The target is the putative lipoprotein MAB_4074c from Mycobacteroides abscessus.

Target sequence: CSNDKPAGAAQVSSGSNAEVKVDGKDLAGLDLKSVTCVKQGGNINVASAAINGQQGLGVVMTDEATPKVTSLGLVYDGAALAVSEGMGAKVGSADVKVDGKTYTITGEASGADVKNPMAGMITKPFTIKVSCG

Starting minibinder sequence: MSLEEAIAIVEATPDPEYKMMLYTLWILMLAYEINYEIRAILFRALLREAEDDGDEDEARRIRRELRRIRRYRMRRRRRLMRMFRRVLREYRNQ

All structures and binding effects here are computed by a model, not measured.

## Design 1: positions 31, 46 and 76

In the model, p.Ala31Leu/p.Leu46Trp/p.Arg76His leaves the binder holding the target less tightly than the starting sequence. That sequence remains the template, the best design so far and the base for the next.

Ala31 nestles against target Ala80, Leu81 and Ala82, whereas the longer leucine keeps Ala80 and shifts toward Gln55, Gly73 and Leu74. Trp46 packs against target Val12 and Thr36, but His76 loses arginine's hydrogen bond to target Gln54. Crowding at 31 or the missing bond could be responsible, though neither is tested alone.

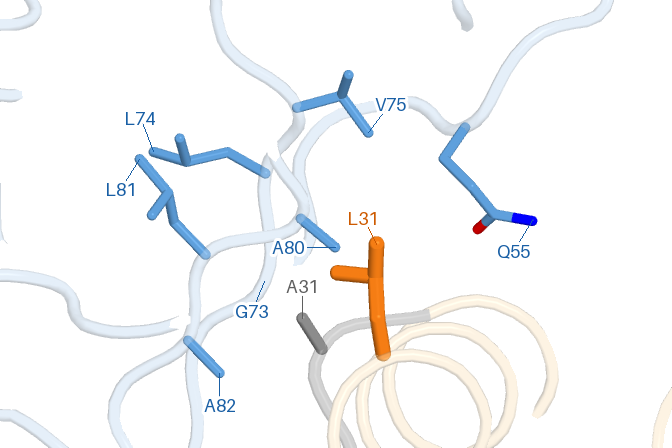
p.Ala31Leu near target Gly73, Ala80 and Ala82, with the old side chain gray, the new one orange and target residues blue. Dashes in these pictures mark polar contacts in a single prediction; the discussion ignores those that don't recur across predictions.

## Design 2: positions 7 and 30

Let's talk about p.Ile7Tyr/p.Leu30Lys. It slightly hurts predicted binding and is set aside. Tyr7 touches target Ala89 just as isoleucine does. Leu30, however, lies against target Ala82 and Met87, while lysine only grazes Ser84. A charged side chain is plausibly a poor match for that nonpolar patch.

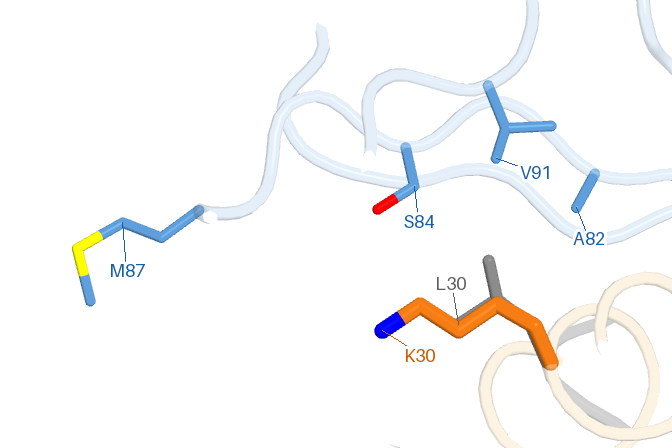
p.Leu30Lys beside target Ala82, Ser84 and Met87.

## Design 3: position 23

With the template as the baseline, p.Tyr23Leu keeps predicted affinity about level, so the template stays. Tyrosine rests on target Met121, and leucine finds no lasting partner. That ring contact appears dispensable, perhaps because binder Thr24 and Ile27 also cover the methionine.

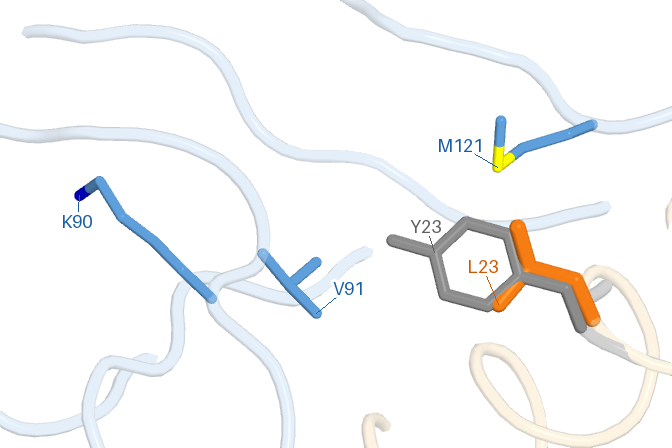
p.Tyr23Leu with target Lys90, Val91 and Met121.

## Design 4: position 31

We can expect p.Ala31Val to leave the binder attached about as tightly, and it is not kept. Valine meets the same target residues as alanine, Ala80 through Ala82, although binder Leu28 and Leu30 lose some packing nearby. There seems to be room for a little more bulk, but no reward for it.

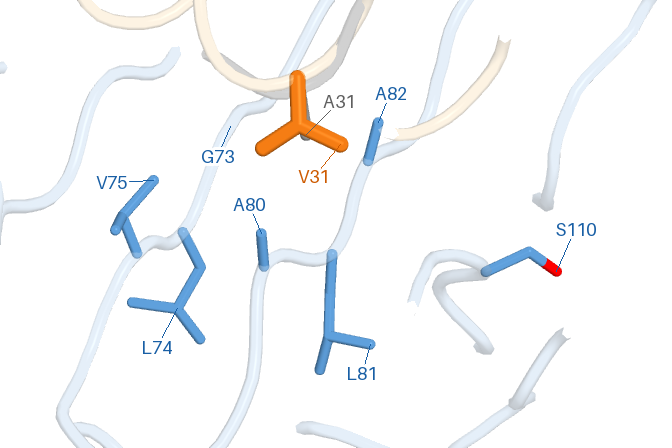
p.Ala31Val facing target Ala80, Leu81 and Ala82.

## Design 5: positions 30 and 35

Consider p.Leu30Phe/p.Asn35Gly. It hurts modelled binding and is dropped. Phe30 keeps leucine's contacts with target Ala82 and Met87 and adds Ser84. Gly35 gives up asparagine's hydrogen bonds to the backbone of target Gly56 and Gly73, along with its packing against Val75. Glycine leaves a gap and tends to destabilize helices, making it the likelier cause.

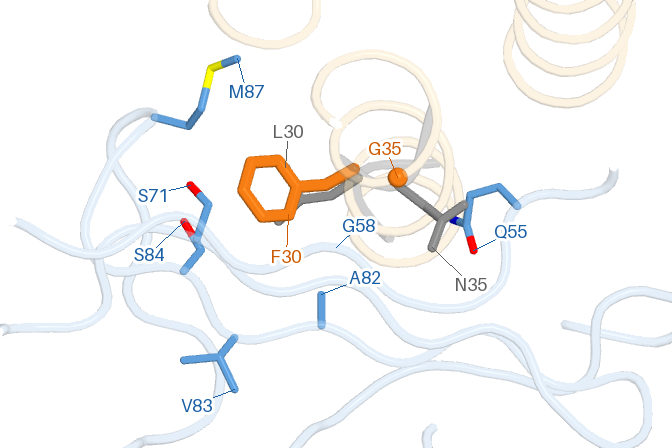
p.Leu30Phe/p.Asn35Gly among target Gln55, Ala82, Ser84 and Met87.

## Design 6: position 69

Compared with the template, p.Ile69Leu raises predicted affinity, and this design becomes the new template. The direct contacts hardly explain it: isoleucine has no stable partner, and leucine merely brushes target Gly53.

Leucine generally suits a helix better, so it may adjust how the binder's third helix sits against the second. On that second helix, Arg39 gains a hydrogen bond to the backbone of target Gln55, while Ile41 and Phe43 reach target Asn45 and Ala49, respectively.

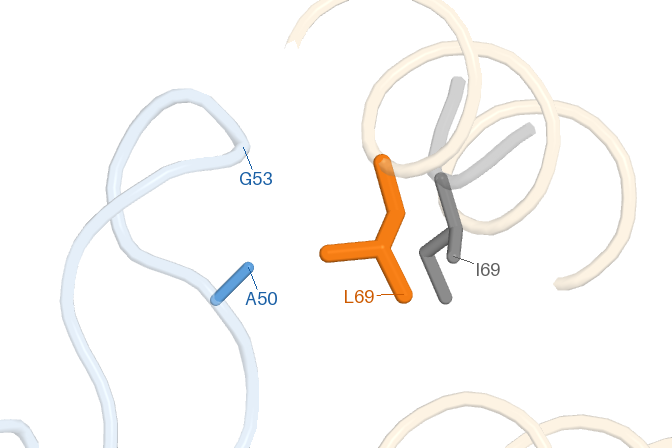
p.Ile69Leu near target Ala50 and Gly53.

## Design 7: position 72

The prediction is that p.Tyr72Asp leaves the binder gripping less tightly, so tyrosine stays. Its ring lies against Gly53 and Gln54 in a target loop, whereas the short aspartate scarcely reaches Asn52 and Gly53. Lost loop coverage, the new negative charge or both may account for the drop.

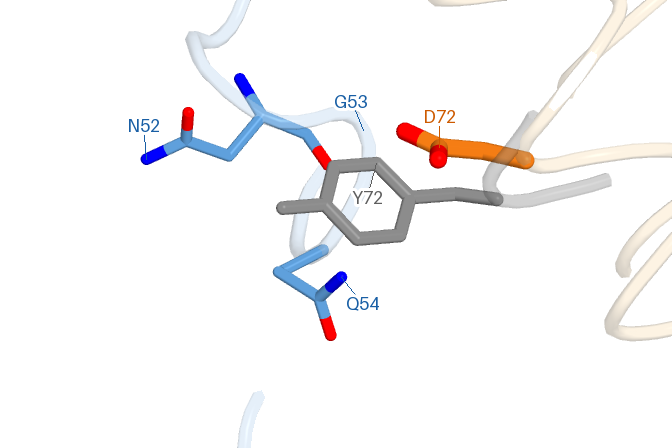
p.Tyr72Asp beside target Asn52, Gly53 and Gln54.

## Design 8: positions 43 and 73

Let's look at p.Phe43Leu/p.Arg73Tyr. It helps predicted binding slightly, and both mutations join the template. Leu43 retains phenylalanine's contact with target Ala49, and position 73 has no consistent target contact before or after. The gain may be indirect, since binder Arg39 now meets target Leu57 and binder Arg68 meets target Ile51.

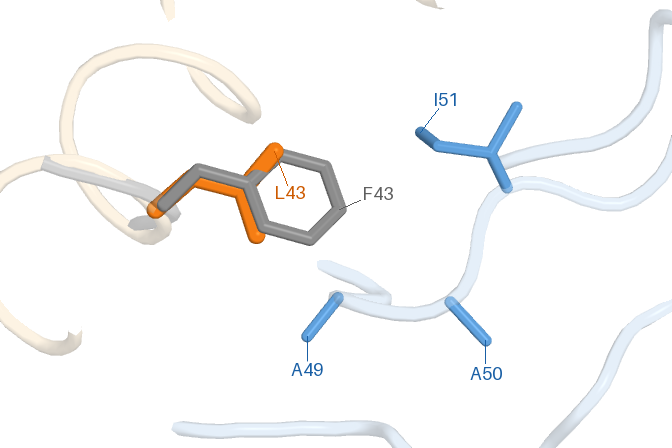
p.Phe43Leu with target Ala49, Ala50 and Ile51.

## Design 9: positions 13, 38 and 48

Against the template, p.Thr13Val/p.Ile38Ser/p.Arg48Asp holds computed affinity near baseline and is not adopted. Positions 13 and 48 make no sustained target contact in either form. Ile38 covers target Gly58, Val59 and Val60. Serine still touches Gly58 and forms hydrogen bonds with target Asn45 and the Val59 backbone, so polar contacts may be making up for lost hydrophobic packing.

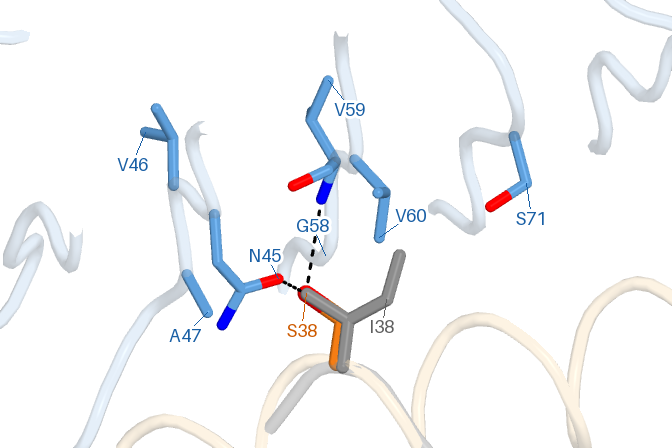
p.Ile38Ser amid target Asn45, Gly58, Val59 and Val60.

## Design 10: position 76

In the model, p.Arg76Tyr leaves the binder holding on about as tightly, and the template is unchanged. Tyrosine preserves arginine's hydrogen bond to target Gln54 and also leans against that residue. The neutral glutamine evidently does not need a positively charged partner.

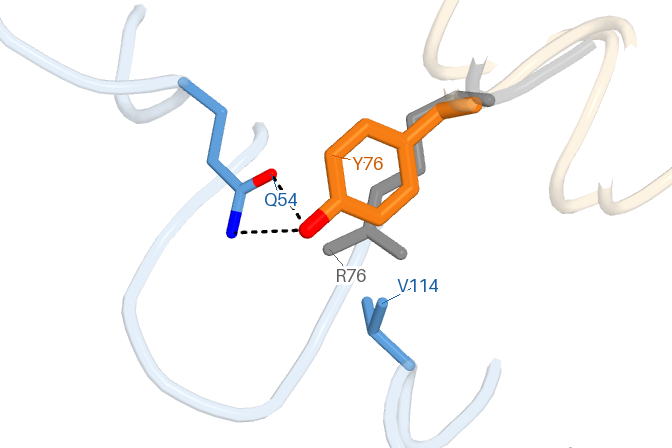
p.Arg76Tyr near target Gln54 and Val114.

## Design 11: positions 7, 49 and 51

Now for p.Ile7Leu/p.Glu49Asp/p.Glu51Asp. It makes no real difference to predicted binding and is not carried forward. Leu7 adds target Gly88 to the existing Ala89 contact, and position 51 stays off the interface. Asp49 exchanges packing against target Val12 for a salt bridge with target Lys5. Such charge pairs often yield little at an interface's edge, where water competes for both partners.

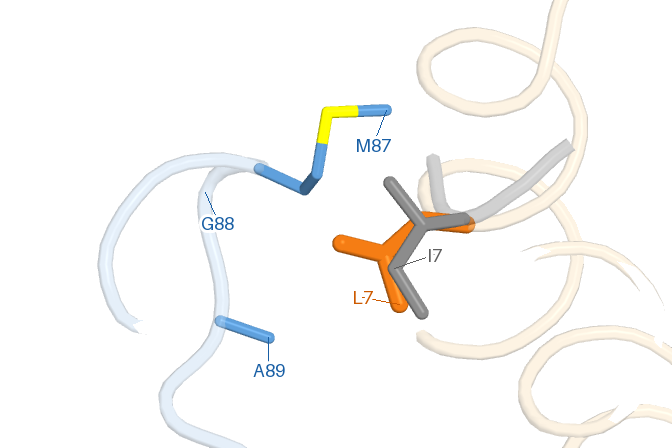
p.Ile7Leu alongside target Met87, Gly88 and Ala89.

## Design 12: positions 38, 41 and 76

With the template as the baseline, p.Ile38Ser/p.Ile41Thr/p.Arg76Glu raises predicted affinity slightly, and all three mutations are kept. Ser38 again trades some of isoleucine's packing for hydrogen bonds to target Asn45 and the Val59 backbone. Thr41 settles against the same asparagine, which Ile41 only skims. Glu76 keeps the bond to target Gln54 and adds packing there, while binder Arg79 gains a bond to the backbone of target Val114.

Small polar residues may suit the area around target Asn45. Still, Ser38 also appears in the neutral design 9, so the credit belongs to the combination.

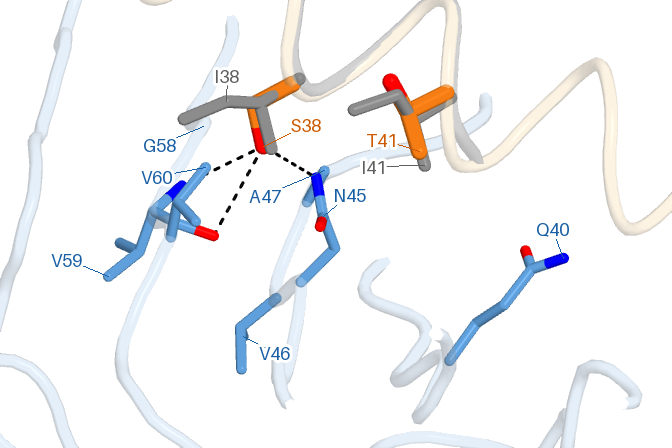
p.Ile38Ser/p.Ile41Thr with target Asn45, Gly58 and Val59.

## Design 13: positions 35 and 69

We can expect p.Asn35Tyr/p.Leu69Phe to leave binding about as tight, so the template stands. Asn35 bonds to the backbone of target Gly56 and Gly73, whereas tyrosine bonds along the backbone from Gln54 to Gly56 and packs more broadly. Meanwhile, Phe69 loses leucine's contact with target Ile51, and binder Arg39 loses its bonds to target Gln54 and Gln55. The gains and losses may cancel.

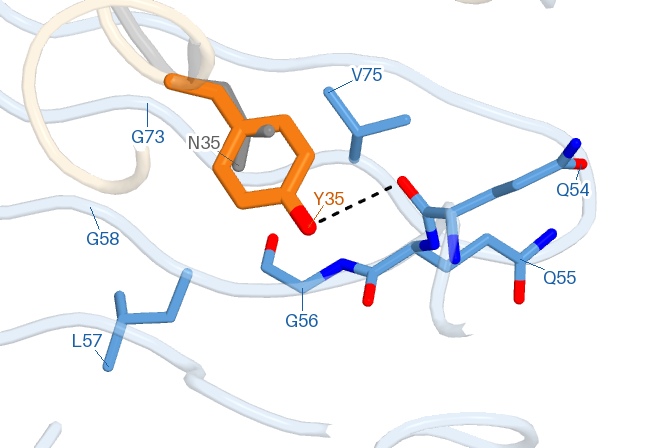
p.Asn35Tyr beside target Gln54, Gln55, Gly56 and Val75.

## Design 14: positions 7 and 28

Let's talk about p.Ile7Thr/p.Leu28His. It hurts computed binding and is discarded. Thr7 loses only glancing contacts with target Met87 through Ala89. Leu28 sits among target Ala80, Ala112, Val114 and Pro117, and histidine retains just Ala112 and Pro117. A polar ring in this hydrophobic patch is the more plausible cause, though the two mutations are not separated.

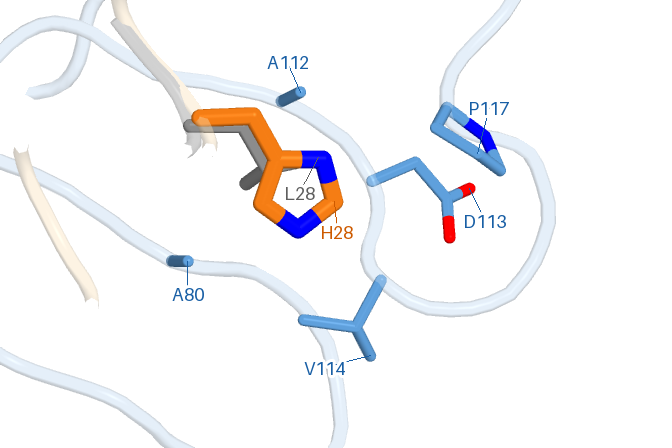
p.Leu28His among target Ala80, Ala112, Val114 and Pro117.

## Design 15: positions 65 and 79

Relative to the template, p.Glu65Met/p.Arg79Tyr keeps modelled affinity roughly at baseline, and neither mutation is retained. Met65 still touches target Ile51 but cannot reproduce glutamate's hydrogen bond to its backbone. Tyr79 loses arginine's bond to the backbone of target Val114. Neither bond looks essential.

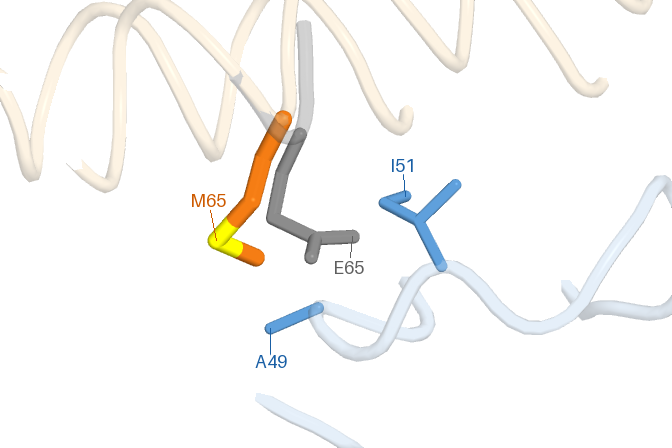
p.Glu65Met near target Ala49 and Ile51.

## Design 16: positions 26 and 79

The prediction is that p.Trp26Tyr/p.Arg79Tyr leaves the binder's grip much the same, so the template carries on. Trp26 spans target Ala89 and Val91. The smaller tyrosine lets go of Val91 but adds a hydrogen bond to the Ala89 backbone, possibly an even trade. Tyr79 again lacks arginine's bond to target Val114.

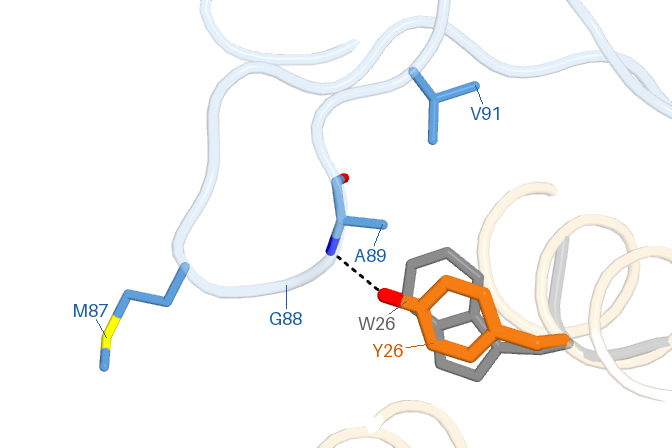
p.Trp26Tyr with target Met87, Ala89 and Val91.

## Design 17: positions 35, 46 and 72

Take p.Asn35Phe/p.Leu46Ile/p.Tyr72Asn. It hardly changes predicted binding and is not kept. Phe35 replaces asparagine's hydrogen bonds with packing against target Ala50 and Gln54 through Leu57, while position 46 remains a marginal contact. Asn72 loses tyrosine's contacts with target Ile51 and Gln54 but bonds to the Gly53 backbone. Packing and hydrogen bonding seem able to stand in for each other around this loop.

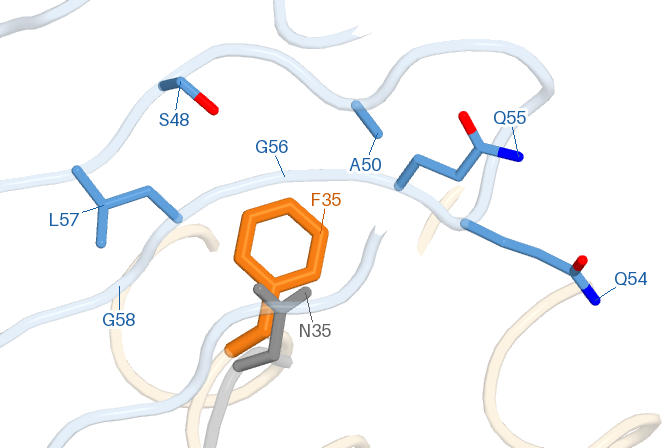
p.Asn35Phe facing target Ala50, Gln54, Gln55, Gly56 and Leu57.

## Design 18: positions 65 and 72

With the template as the reference, p.Glu65Tyr/p.Tyr72Leu keeps predicted affinity about level and is not adopted. Where glutamate meets only target Ile51, Tyr65 stretches across Ala49 through Ile51 and bonds to their backbone at Ala50 and Ile51. Leu72 keeps target Gly53 and Gln54 but loses Ile51, as does binder Leu69. The contacts may simply be redistributed along the loop.

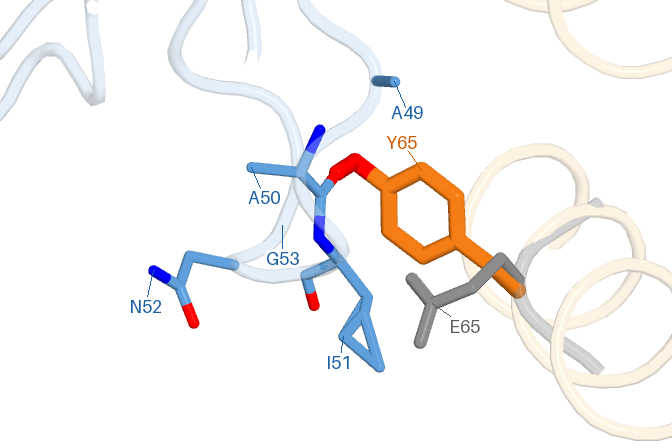
p.Glu65Tyr alongside target Ala49, Ala50 and Ile51.

## The resulting binder

The best overall is design 12, which carries p.Ile38Ser/p.Ile41Thr/p.Phe43Leu/p.Ile69Leu/p.Arg73Tyr/p.Arg76Glu. It is predicted to bind far better than the starting sequence, and its interface is modelled with confidence.

Final sequence: MSLEEAIAIVEATPDPEYKMMLYTLWILMLAYEINYESRATLLRALLREAEDDGDEDEARRIRRELRRLRRYYMRERRRLMRMFRRVLREYRNQ

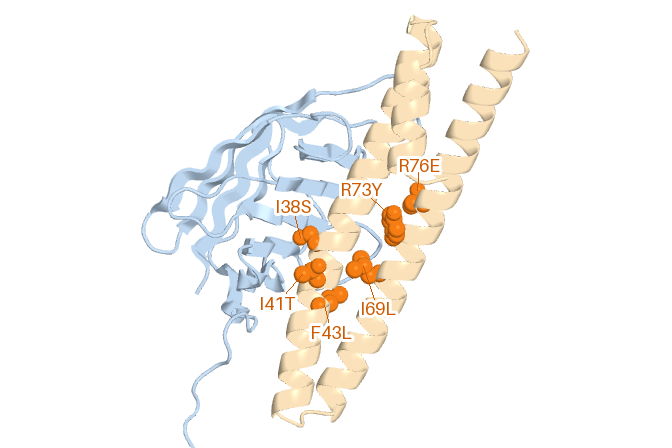
The final complex, with the target pale blue, the binder pale orange and side chains that differ from the start as orange spheres.

## What this target wants

The binder's second helix carries most of the interface. Toward its beginning, the predictions favor nonpolar side chains: Leu28 against target Ala80, Ala112, Val114 and Pro117, Leu30 against target Met87, and a small alanine or valine at 31. Position 35 appears to need a side chain that engages the target near Gly56, either asparagine with its hydrogen bonds or an aromatic ring. Farther along, the favored combination places Ser38 and Thr41 at target Asn45, with binder Arg39 bonding to the target's backbone nearby.

On the third helix, the predictions favor leucine at 69, the only mutation to help on its own. They also favor an uncharged residue at 72 that reaches target Gly53, and a residue at 76 that can hydrogen-bond to target Gln54. They argue against aspartate at 72 and, less certainly because other mutations accompany them, against histidine at 28 or 76, lysine at 30, leucine at 31 and glycine at 35.